# Designing a minibinder against inosine-5-monophosphate dehydrogenase

Target sequence: MTVARILAGKGRTVTTVLPHATMREVIDVLATKHIGALVIADDDGAMKGIVSERDVVRTLASNGVEAMDKPVSSFMTKDVKSAAEEDGVIDVARRMSAGRFRHMPVLGEDGRLVGIVSVGDAIKYRLEQMEAEQSALREYISTTY

Starting binder: SRAEEILKELKELAPEIKEDPDRVYRSLKRIYENMDDSEDNQDAQFLILFMLEAVPEVRRRRQ

In silico complex, binder last:
Amino acid sequence: MTVARILAGKGRTVTTVLPHATMREVIDVLATKHIGALVIADDDGAMKGIVSERDVVRTLASNGVEAMDKPVSSFMTKDVKSAAEEDGVIDVARRMSAGRFRHMPVLGEDGRLVGIVSVGDAIKYRLEQMEAEQSALREYISTTY
Amino acid sequence: SRAEEILKELKELAPEIKEDPDRVYRSLKRIYENMDDSEDNQDAQFLILFMLEAVPEVRRRRQ
């Protein structure tokens, strides 16, 4: 199972904000789009960082509510670990587990952002795949016997 | 904690993967669907994914 298979199922749209977006704007986007992480990119689409819901909670706990009006570039993770579409999903999950993060942007061969994958996406995709296999087997048995 | 109880349940399921893979699959699905997506459950989410990959395919007897 590859990252490309997960993206085919979940979609390839990646919501981004500019580095000058405030943490308040970041919170609003995360909540409105129902996503757990947000990529920070410049106008050219170059990835500059990532921020998760967990990062927001930790930032507010550490810096207080004043952080709400500060730019996300002050708090984002700048050393963003990324995956390729051909990567195996278990290998990607091992990297996320070792690094203790739950979202990994996916870059194409040209270095451009082509998606984002999470451990939750991988679980959901795998459960859906196994359910489809189980249903196909059940149908085969009922038509043969 | 809730997260620790989930991890304990998952670890107790792991030896059954080869013995009763369909039961393990259903248990993993139920556990995942009933857990929240909090940071406390991060280790459980990874373990669920790794266990799902270890469940033998039910279709091997067709080959």

All structures and outcomes here are computed rather than measured, with each mutation's effect inferred from how a model rates the predicted interface.

## Helix 3 of the binder

The binder's Gln42 rests against the target's Arg102, and its Ile48 against the target's Ile123. How does Gln42Glu+Ile48Tyr compare with the parent, meaning the best design so far?

Prediction: The mutant ranks far lower, and the model cannot place it reliably on the target. Tyrosine may be too bulky beside Ile123, or the new charge may be unwelcome, but the two effects cannot be separated.

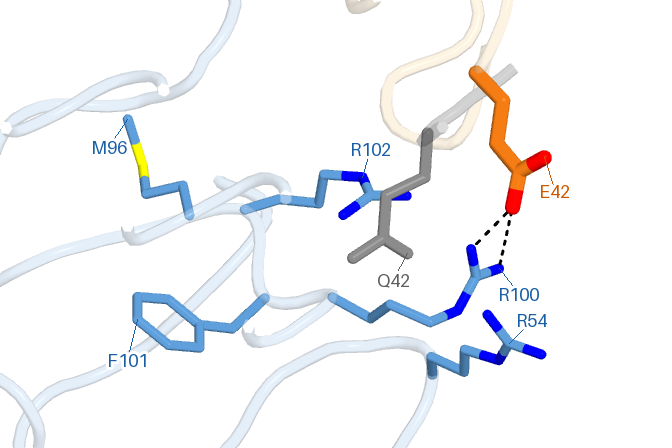
Gln42Glu near the target's Arg54, Arg100 and Arg102, with the old side chain in gray, the new one in orange and target residues in blue. Only one of the repeated predictions is pictured each time, with dashes for its possible hydrogen bonds; some don't hold up in repeat predictions, and the text doesn't count them.

Arg61, also in the binder's helix 3, has no lasting contact with the target. What does Arg61Tyr do?

Prediction: The ranking is about the same, so the parent stays. Tyrosine also fails to engage the target steadily, which probably explains why such a different side chain matters so little.

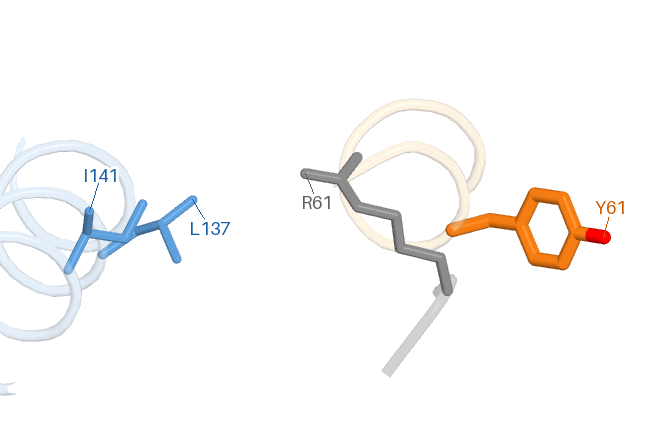
Arg61Tyr with the target's Leu137 and Ile141.

The binder's Gln45 lies against the target's Val119 and Ile123, while Leu49 touches Ile90, Ala122 and Ile123. How does Gln45Leu+Leu49Glu fare?

Prediction: It is strongly disfavored by the calculation, and no dependable binding arrangement emerges. Burying a carboxylate among nonpolar side chains is costly, making Glu49 a natural suspect, although Leu45 may contribute too.

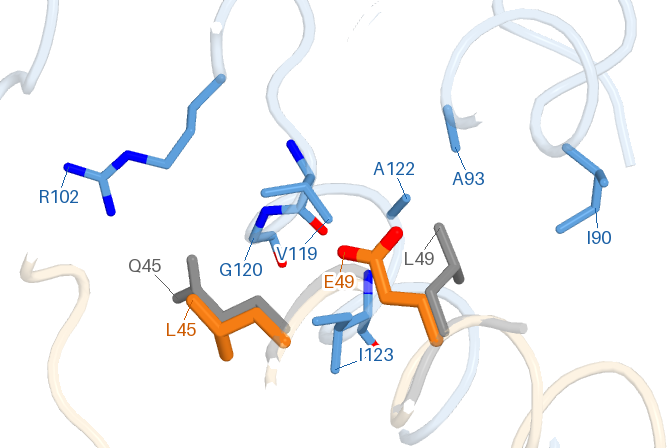
Gln45Leu+Leu49Glu overlaid on the parent's pose, near the target's Ile90, Val119, Ala122 and Ile123.

The binder's Ile48 touches the target's Ile123, and Leu52, a helical turn away, meets Arg126, Leu127 and Met130. What happens with Ile48Leu+Leu52Met?

Prediction: Predicted affinity falls sharply, and the binder's position becomes uncertain. Both replacements are hydrophobic and similar in size to the originals, so at least one of these sites seems sensitive to side-chain shape.

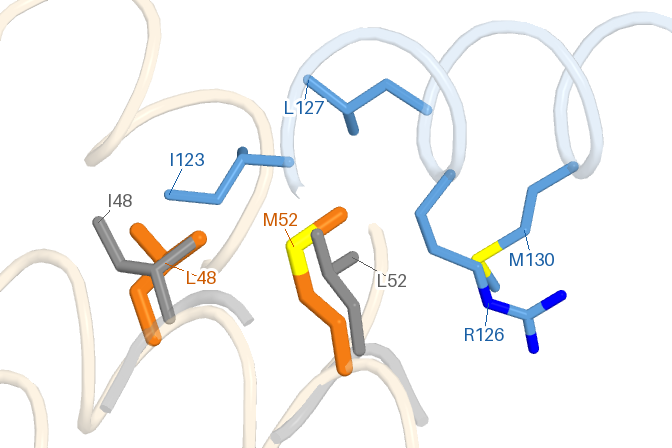
Ile48Leu+Leu52Met beside the target's Ile123, Arg126, Leu127 and Met130.

Ser38, in the binder's loop, only grazes the target's Arg102, while Phe46 spreads over Ala93, Met96, Ser97 and Val119. Where does Ser38Asn+Phe46Ile rank?

Prediction: It ranks higher and becomes the parent. Asn38 still just brushes Arg102, and Ile46 touches only Ser97 and Val119. The binder's Tyr32 gains a hydrogen bond to the backbone of the target's Gly120. Meanwhile, the binder's Glu39 loses a salt bridge to Arg58, Gln45 leaves Val119, and Phe50 leaves Ala93. A smaller residue at 46 may let the binder settle differently, but neither mutation can be credited alone.

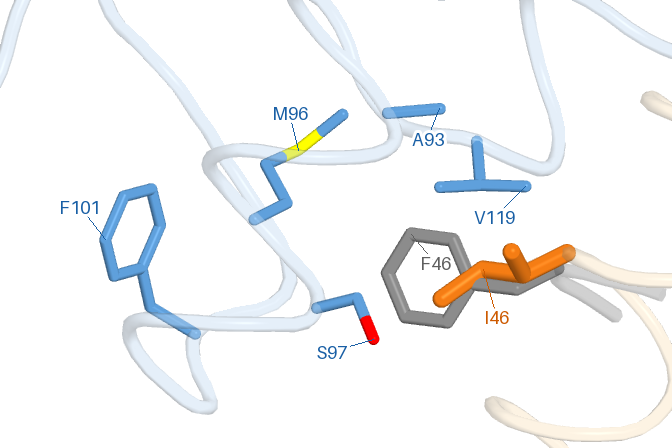
Phe46Ile among the target's Ala93, Met96, Ser97 and Val119.

## Helix 2 and the neighboring face of helix 3

The binder's Lys29 leans on the target's Leu127 and forms a salt bridge with Glu131. What is the effect of Lys29Pro?

Prediction: The calculation has no real preference, and Lys29 is kept. Proline gives up the salt bridge but touches Leu127 and Met130, while the binder's Pro56 loses contact with Arg126. The ion pair appears dispensable, and even a residue that often disrupts helices is tolerated here.

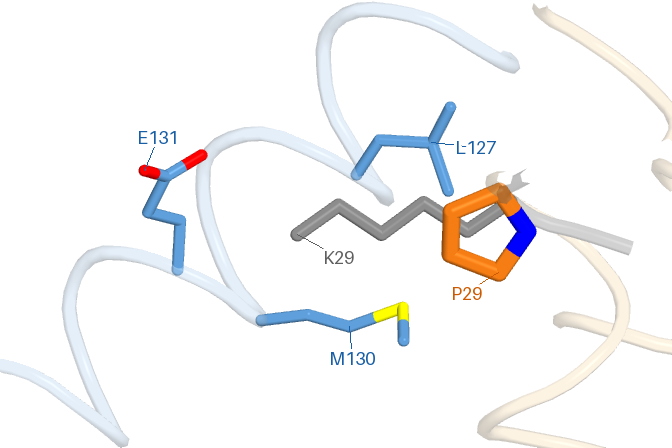
Lys29Pro with the target's Leu127, Met130 and Glu131.

In this parent, Leu52 sits against the target's Arg126 and Leu127. How does Leu52Phe compare?

Prediction: The mutant ranks lower. The ring keeps those neighbors and also reaches Ile123 and Met130, so touching more of the target does not guarantee a better design. Leucine's shape may simply fit this space better.

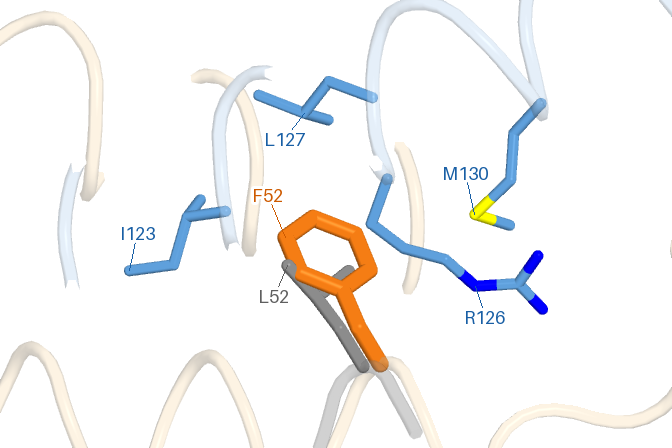
Leu52Phe against the target's Ile123, Arg126, Leu127 and Met130.

Back at the binder's Lys29, with its contact to Leu127 and salt bridge to Glu131, what does Lys29Ser do?

Prediction: Predicted affinity holds roughly steady, and the parent is unchanged. Serine still touches Leu127, and the binder's Tyr25 gains a hydrogen bond to the backbone of Glu131. As with proline, losing the positive charge seems to cost little.

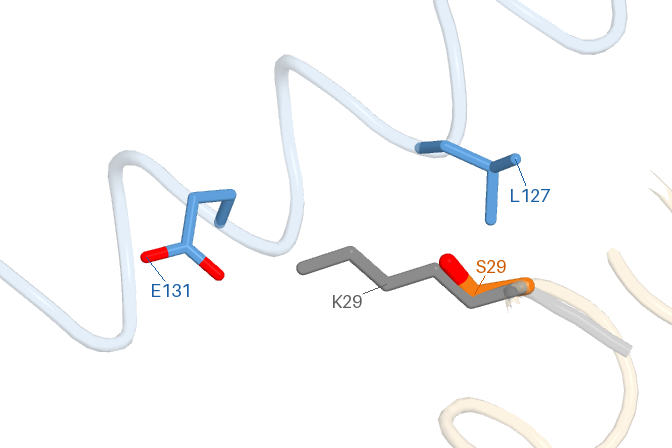
Lys29Ser beside the target's Leu127 and Glu131.

The binder's Gln42 now hydrogen-bonds to the backbone of the target's Phe101, and Leu49 nestles among Ile90, Val119, Ala122 and Ile123. What follows from Gln42His+Leu49Lys?

Prediction: The ranking drops steeply, with no trustworthy model of the complex. Mutants carrying either charge at 49 have now fared badly, consistent with a need for a nonpolar residue there. Each includes a second mutation, however, and His42 could disturb the backbone hydrogen bond.

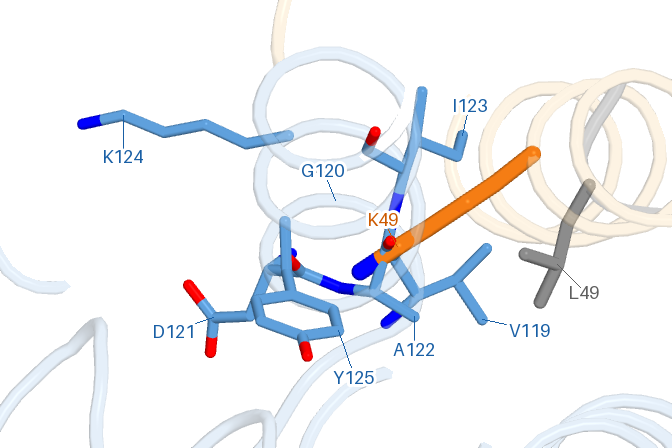
Leu49Lys overlaid on the parent's pose, near the target's Val119, Ala122 and Ile123.

The binder's Tyr32 lies on the target's Ile123 and Leu127 and hydrogen-bonds to the backbone of Gly120. How does Tyr32Phe, which removes the hydroxyl, fare?

Prediction: It is favored by the calculation and carried forward. Phe32 packs against Gly120, Ile123, Lys124 and Leu127, and the binder's Gln45 regains contact with Val119. The plain ring probably sits more snugly on the target helix, outweighing the lost hydrogen bond.

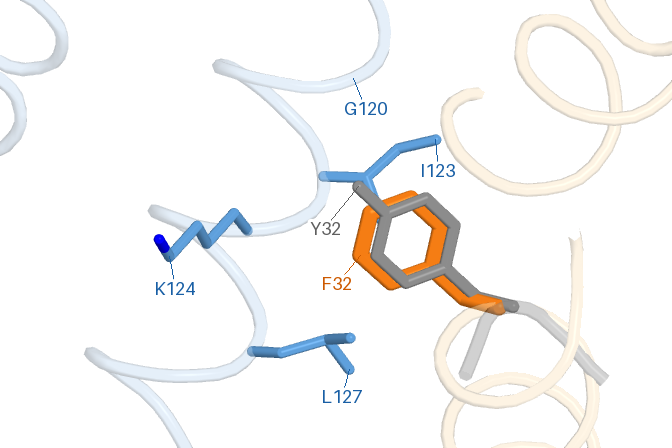
Tyr32Phe against the target's Gly120, Ile123, Lys124 and Leu127.

## The binder's loop and the helices flanking it

The binder's Lys29 rests on the target's Leu127, while Glu39 forms a salt bridge with Arg54 and touches Arg102. What does Lys29Leu+Glu39Ser do?

Prediction: Predicted affinity falls a long way. Leu29 keeps the Leu127 contact, but Ser39 offers only a hydrogen bond to Arg54. Since position 29 tolerates proline and serine, losing the negative charge near the target's arginines is the likelier cause, though Leu29 is not cleared.

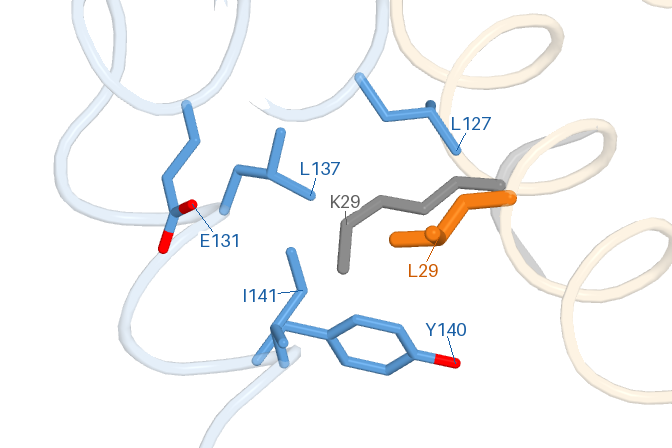
Lys29Leu with the target's Leu127, Glu131 and Leu137.

The binder's Asp22 has no consistent partner on the target, and Glu39 pairs with Arg54 while touching Arg102. How does Asp22Glu+Glu39Asp rank?

Prediction: This mutant ranks higher and takes over as the parent. The longer Glu22 reaches the target's Gln134 with a hydrogen bond, and the shorter Asp39 forms salt bridges with both Arg54 and Arg102. Both charges are preserved, so better placement is the likely benefit, at either site or both.

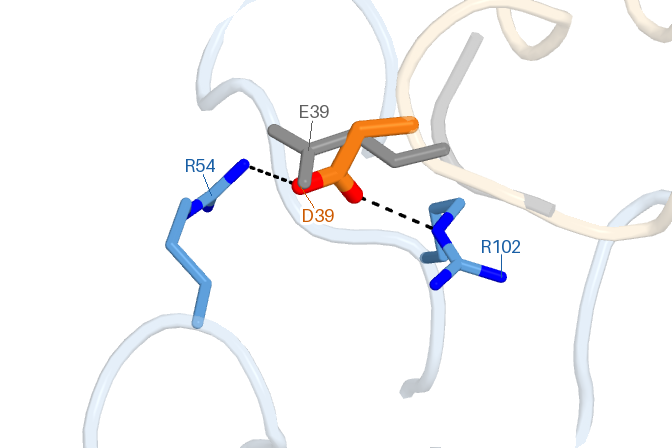
Glu39Asp with the target's Arg54 and Arg102.

The binder's Phe32 covers the target's Gly120, Ile123, Lys124 and Leu127, and Asp39 bridges Arg54 and Arg102. What happens with Phe32Tyr+Asp39Glu, which restores two earlier residues while keeping Glu22?

Prediction: It is disfavored by the calculation. Tyr32 recovers its hydrogen bond to Gly120 but leaves Lys124, and Glu39 pairs only with Arg54. The binder's Gln42 also loses a hydrogen bond to the backbone of Met96. This agrees with the earlier preference for Phe32, without revealing how much Asp39 adds.

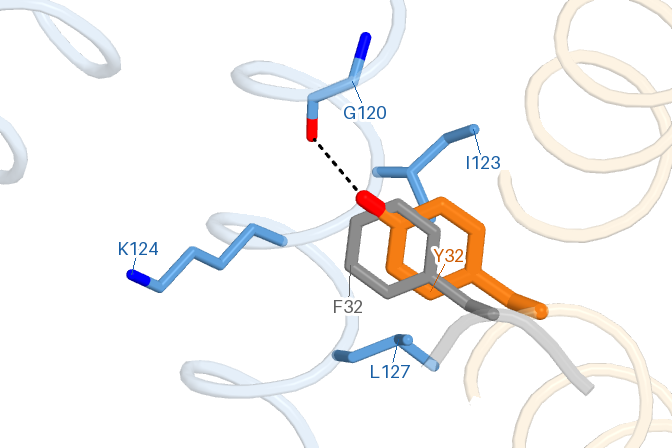
Phe32Tyr beside the target's Gly120, Ile123, Lys124 and Leu127.

The binder's Ile46 is in contact with the target's Ser97 and Val119. What is the effect of Ile46Asp?

Prediction: The mutant ranks far below the parent. Asp46 hydrogen-bonds to Ser97 but no longer packs against Val119. The binder's Gln45 gains a hydrogen bond to Arg102, yet Asp37 loses its backbone hydrogen bond to that arginine, Asp39 its salt bridge to it, and Gln42 its bond to the Phe101 backbone. A charge on this largely nonpolar patch seems to unsettle the neighboring polar network.

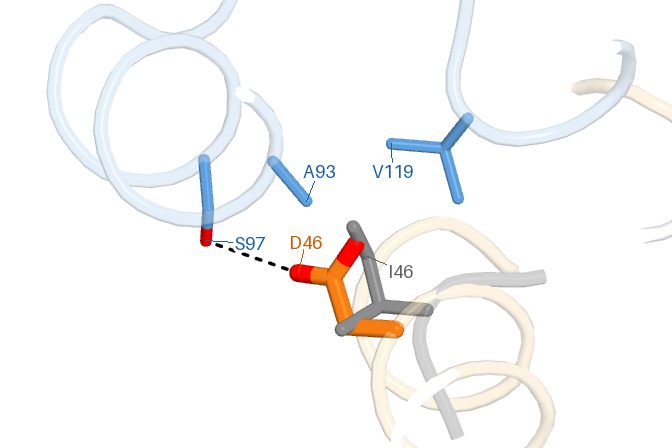
Ile46Asp near the target's Ala93, Ser97 and Val119.

Phe32 still lays its ring across the target's Gly120, Ile123, Lys124 and Leu127. How does Phe32Glu fare?

Prediction: Predicted affinity falls drastically, and the model finds no convincing way to seat the binder. Although glutamate could in principle pair with Lys124, the position probably depends on a ring covering Ile123 and Leu127.

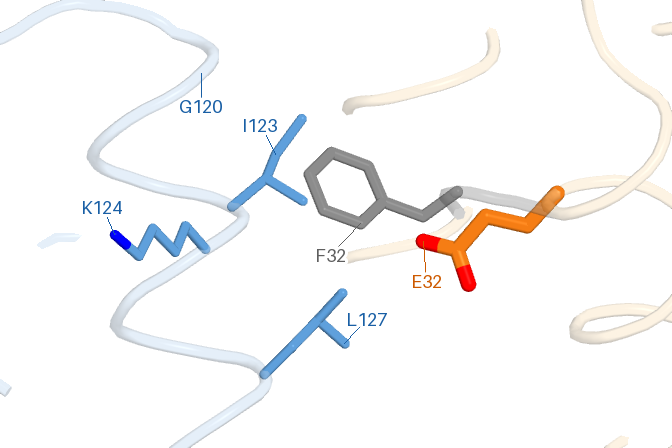
Phe32Glu with the target's Gly120, Ile123, Lys124 and Leu127.

The binder's Asp37 holds the target's Arg102 through a salt bridge and a backbone hydrogen bond, while Arg59 makes no steady contact. Where does Asp37Asn+Arg59Lys rank?

Prediction: It ranks lower, so the parent stands. Asn37 keeps the backbone bond, but an ordinary hydrogen bond replaces the salt bridge. Lys59 touches the target's Met130 and pairs with Glu133. Those gains may not make up for the charge lost at Arg102, though the mutations are only tested together.

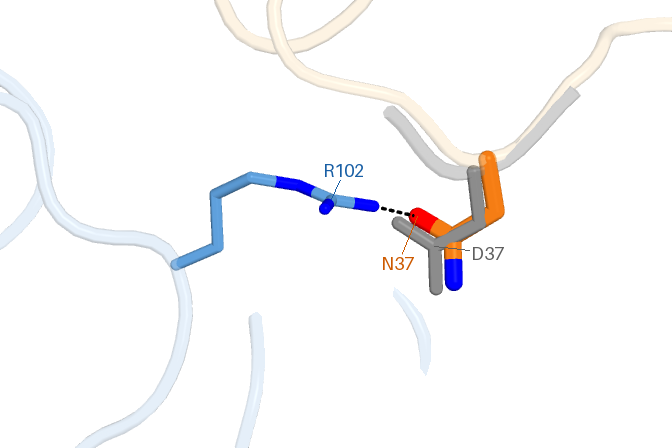
Asp37Asn beside the target's Arg102.

## Along helix 3

The binder's Pro56 has no persistent target contact in this parent. What does Pro56Ser do?

Prediction: The ranking is essentially unchanged, and proline stays. Ser56 skims the target's Arg126 and Met130, and the binder's Arg59 comes to rest on Met130. These peripheral contacts apparently add little.

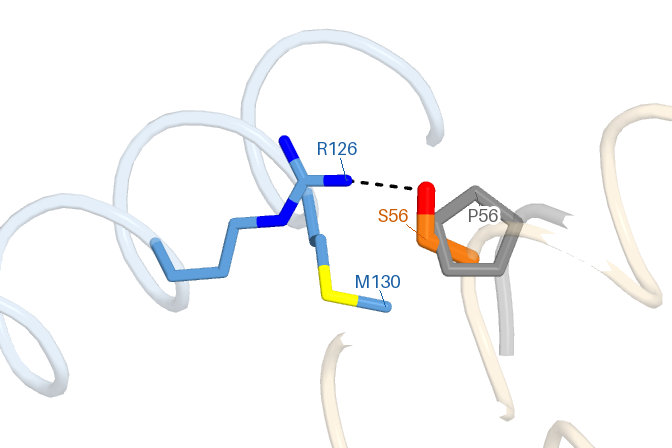
Pro56Ser near the target's Arg126 and Met130.

The binder's Gln45 lies against the target's Ile123. How does Gln45Ile compare?

Prediction: The calculation strongly disfavors it and leaves the binder's placement unresolved. Glutamine's listed neighbor is nonpolar, so that contact alone does not explain the result. Its polar tip or slender shape may matter, which would also fit the poor showing of the mutant containing Leu45.

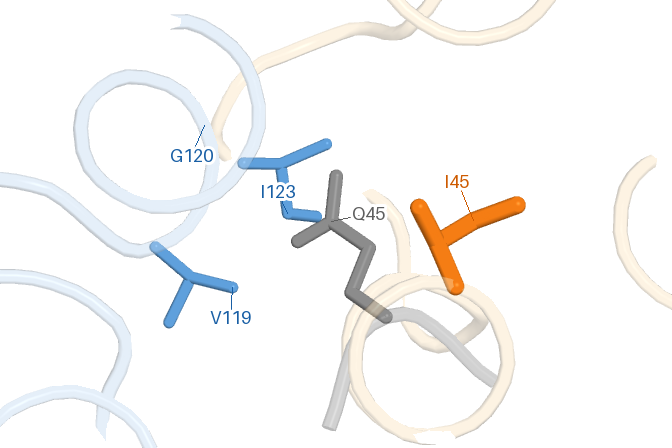
Gln45Ile beside the target's Val119, Gly120 and Ile123.

## The complete interface

The best design carries Asp22Glu+Tyr32Phe+Ser38Asn+Glu39Asp+Phe46Ile. It ranks far higher than the starting binder, and its interface is predicted with confidence.

Final binder: SRAEEILKELKELAPEIKEDPERVYRSLKRIFENMDDNDDNQDAQILILFMLEAVPEVRRRRQ

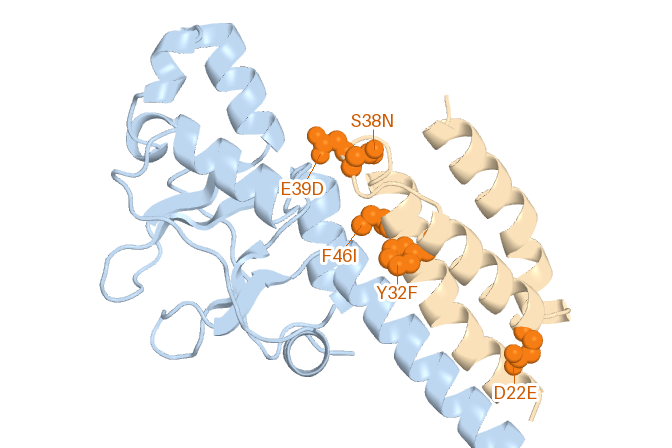
The final complex, with the target in pale blue, the binder in pale orange and the side chains that differ from the start as orange spheres.

The predictions favor a closely fitted nonpolar core against the target's Ile90, Val119, Ile123 and Leu127. On the binder, phenylalanine is preferred to tyrosine at 32, and leucine to phenylalanine at 52. Ile46, Ile48 and Leu49 complete this core, though the support for them comes partly or wholly from paired mutations. Gln45 is worth keeping despite its hydrophobic neighbor.

Beside the core, the predictions favor acidic residues facing the target's arginines: Asp37 with Arg102, and Asp39 with Arg54 and Arg102. The binder's Gln42 adds hydrogen bonds to the backbone of Met96 and Phe101, and Glu22 reaches Gln134. The binder's Tyr25, Asp43, Phe50, Glu53 and Val55 also contact the target but are never varied, so their importance is untested. Positions 29, 56 and 61 accept the single substitutions tried without clear gain.

The calculations argue against charges at 32 or 46 and probably 49, isoleucine at 45, extra bulk at 52 and, less certainly, neutral replacements for the loop's acids at 37 and 39. On this target, they tend to favor a well-fitting side chain over one that merely adds contacts.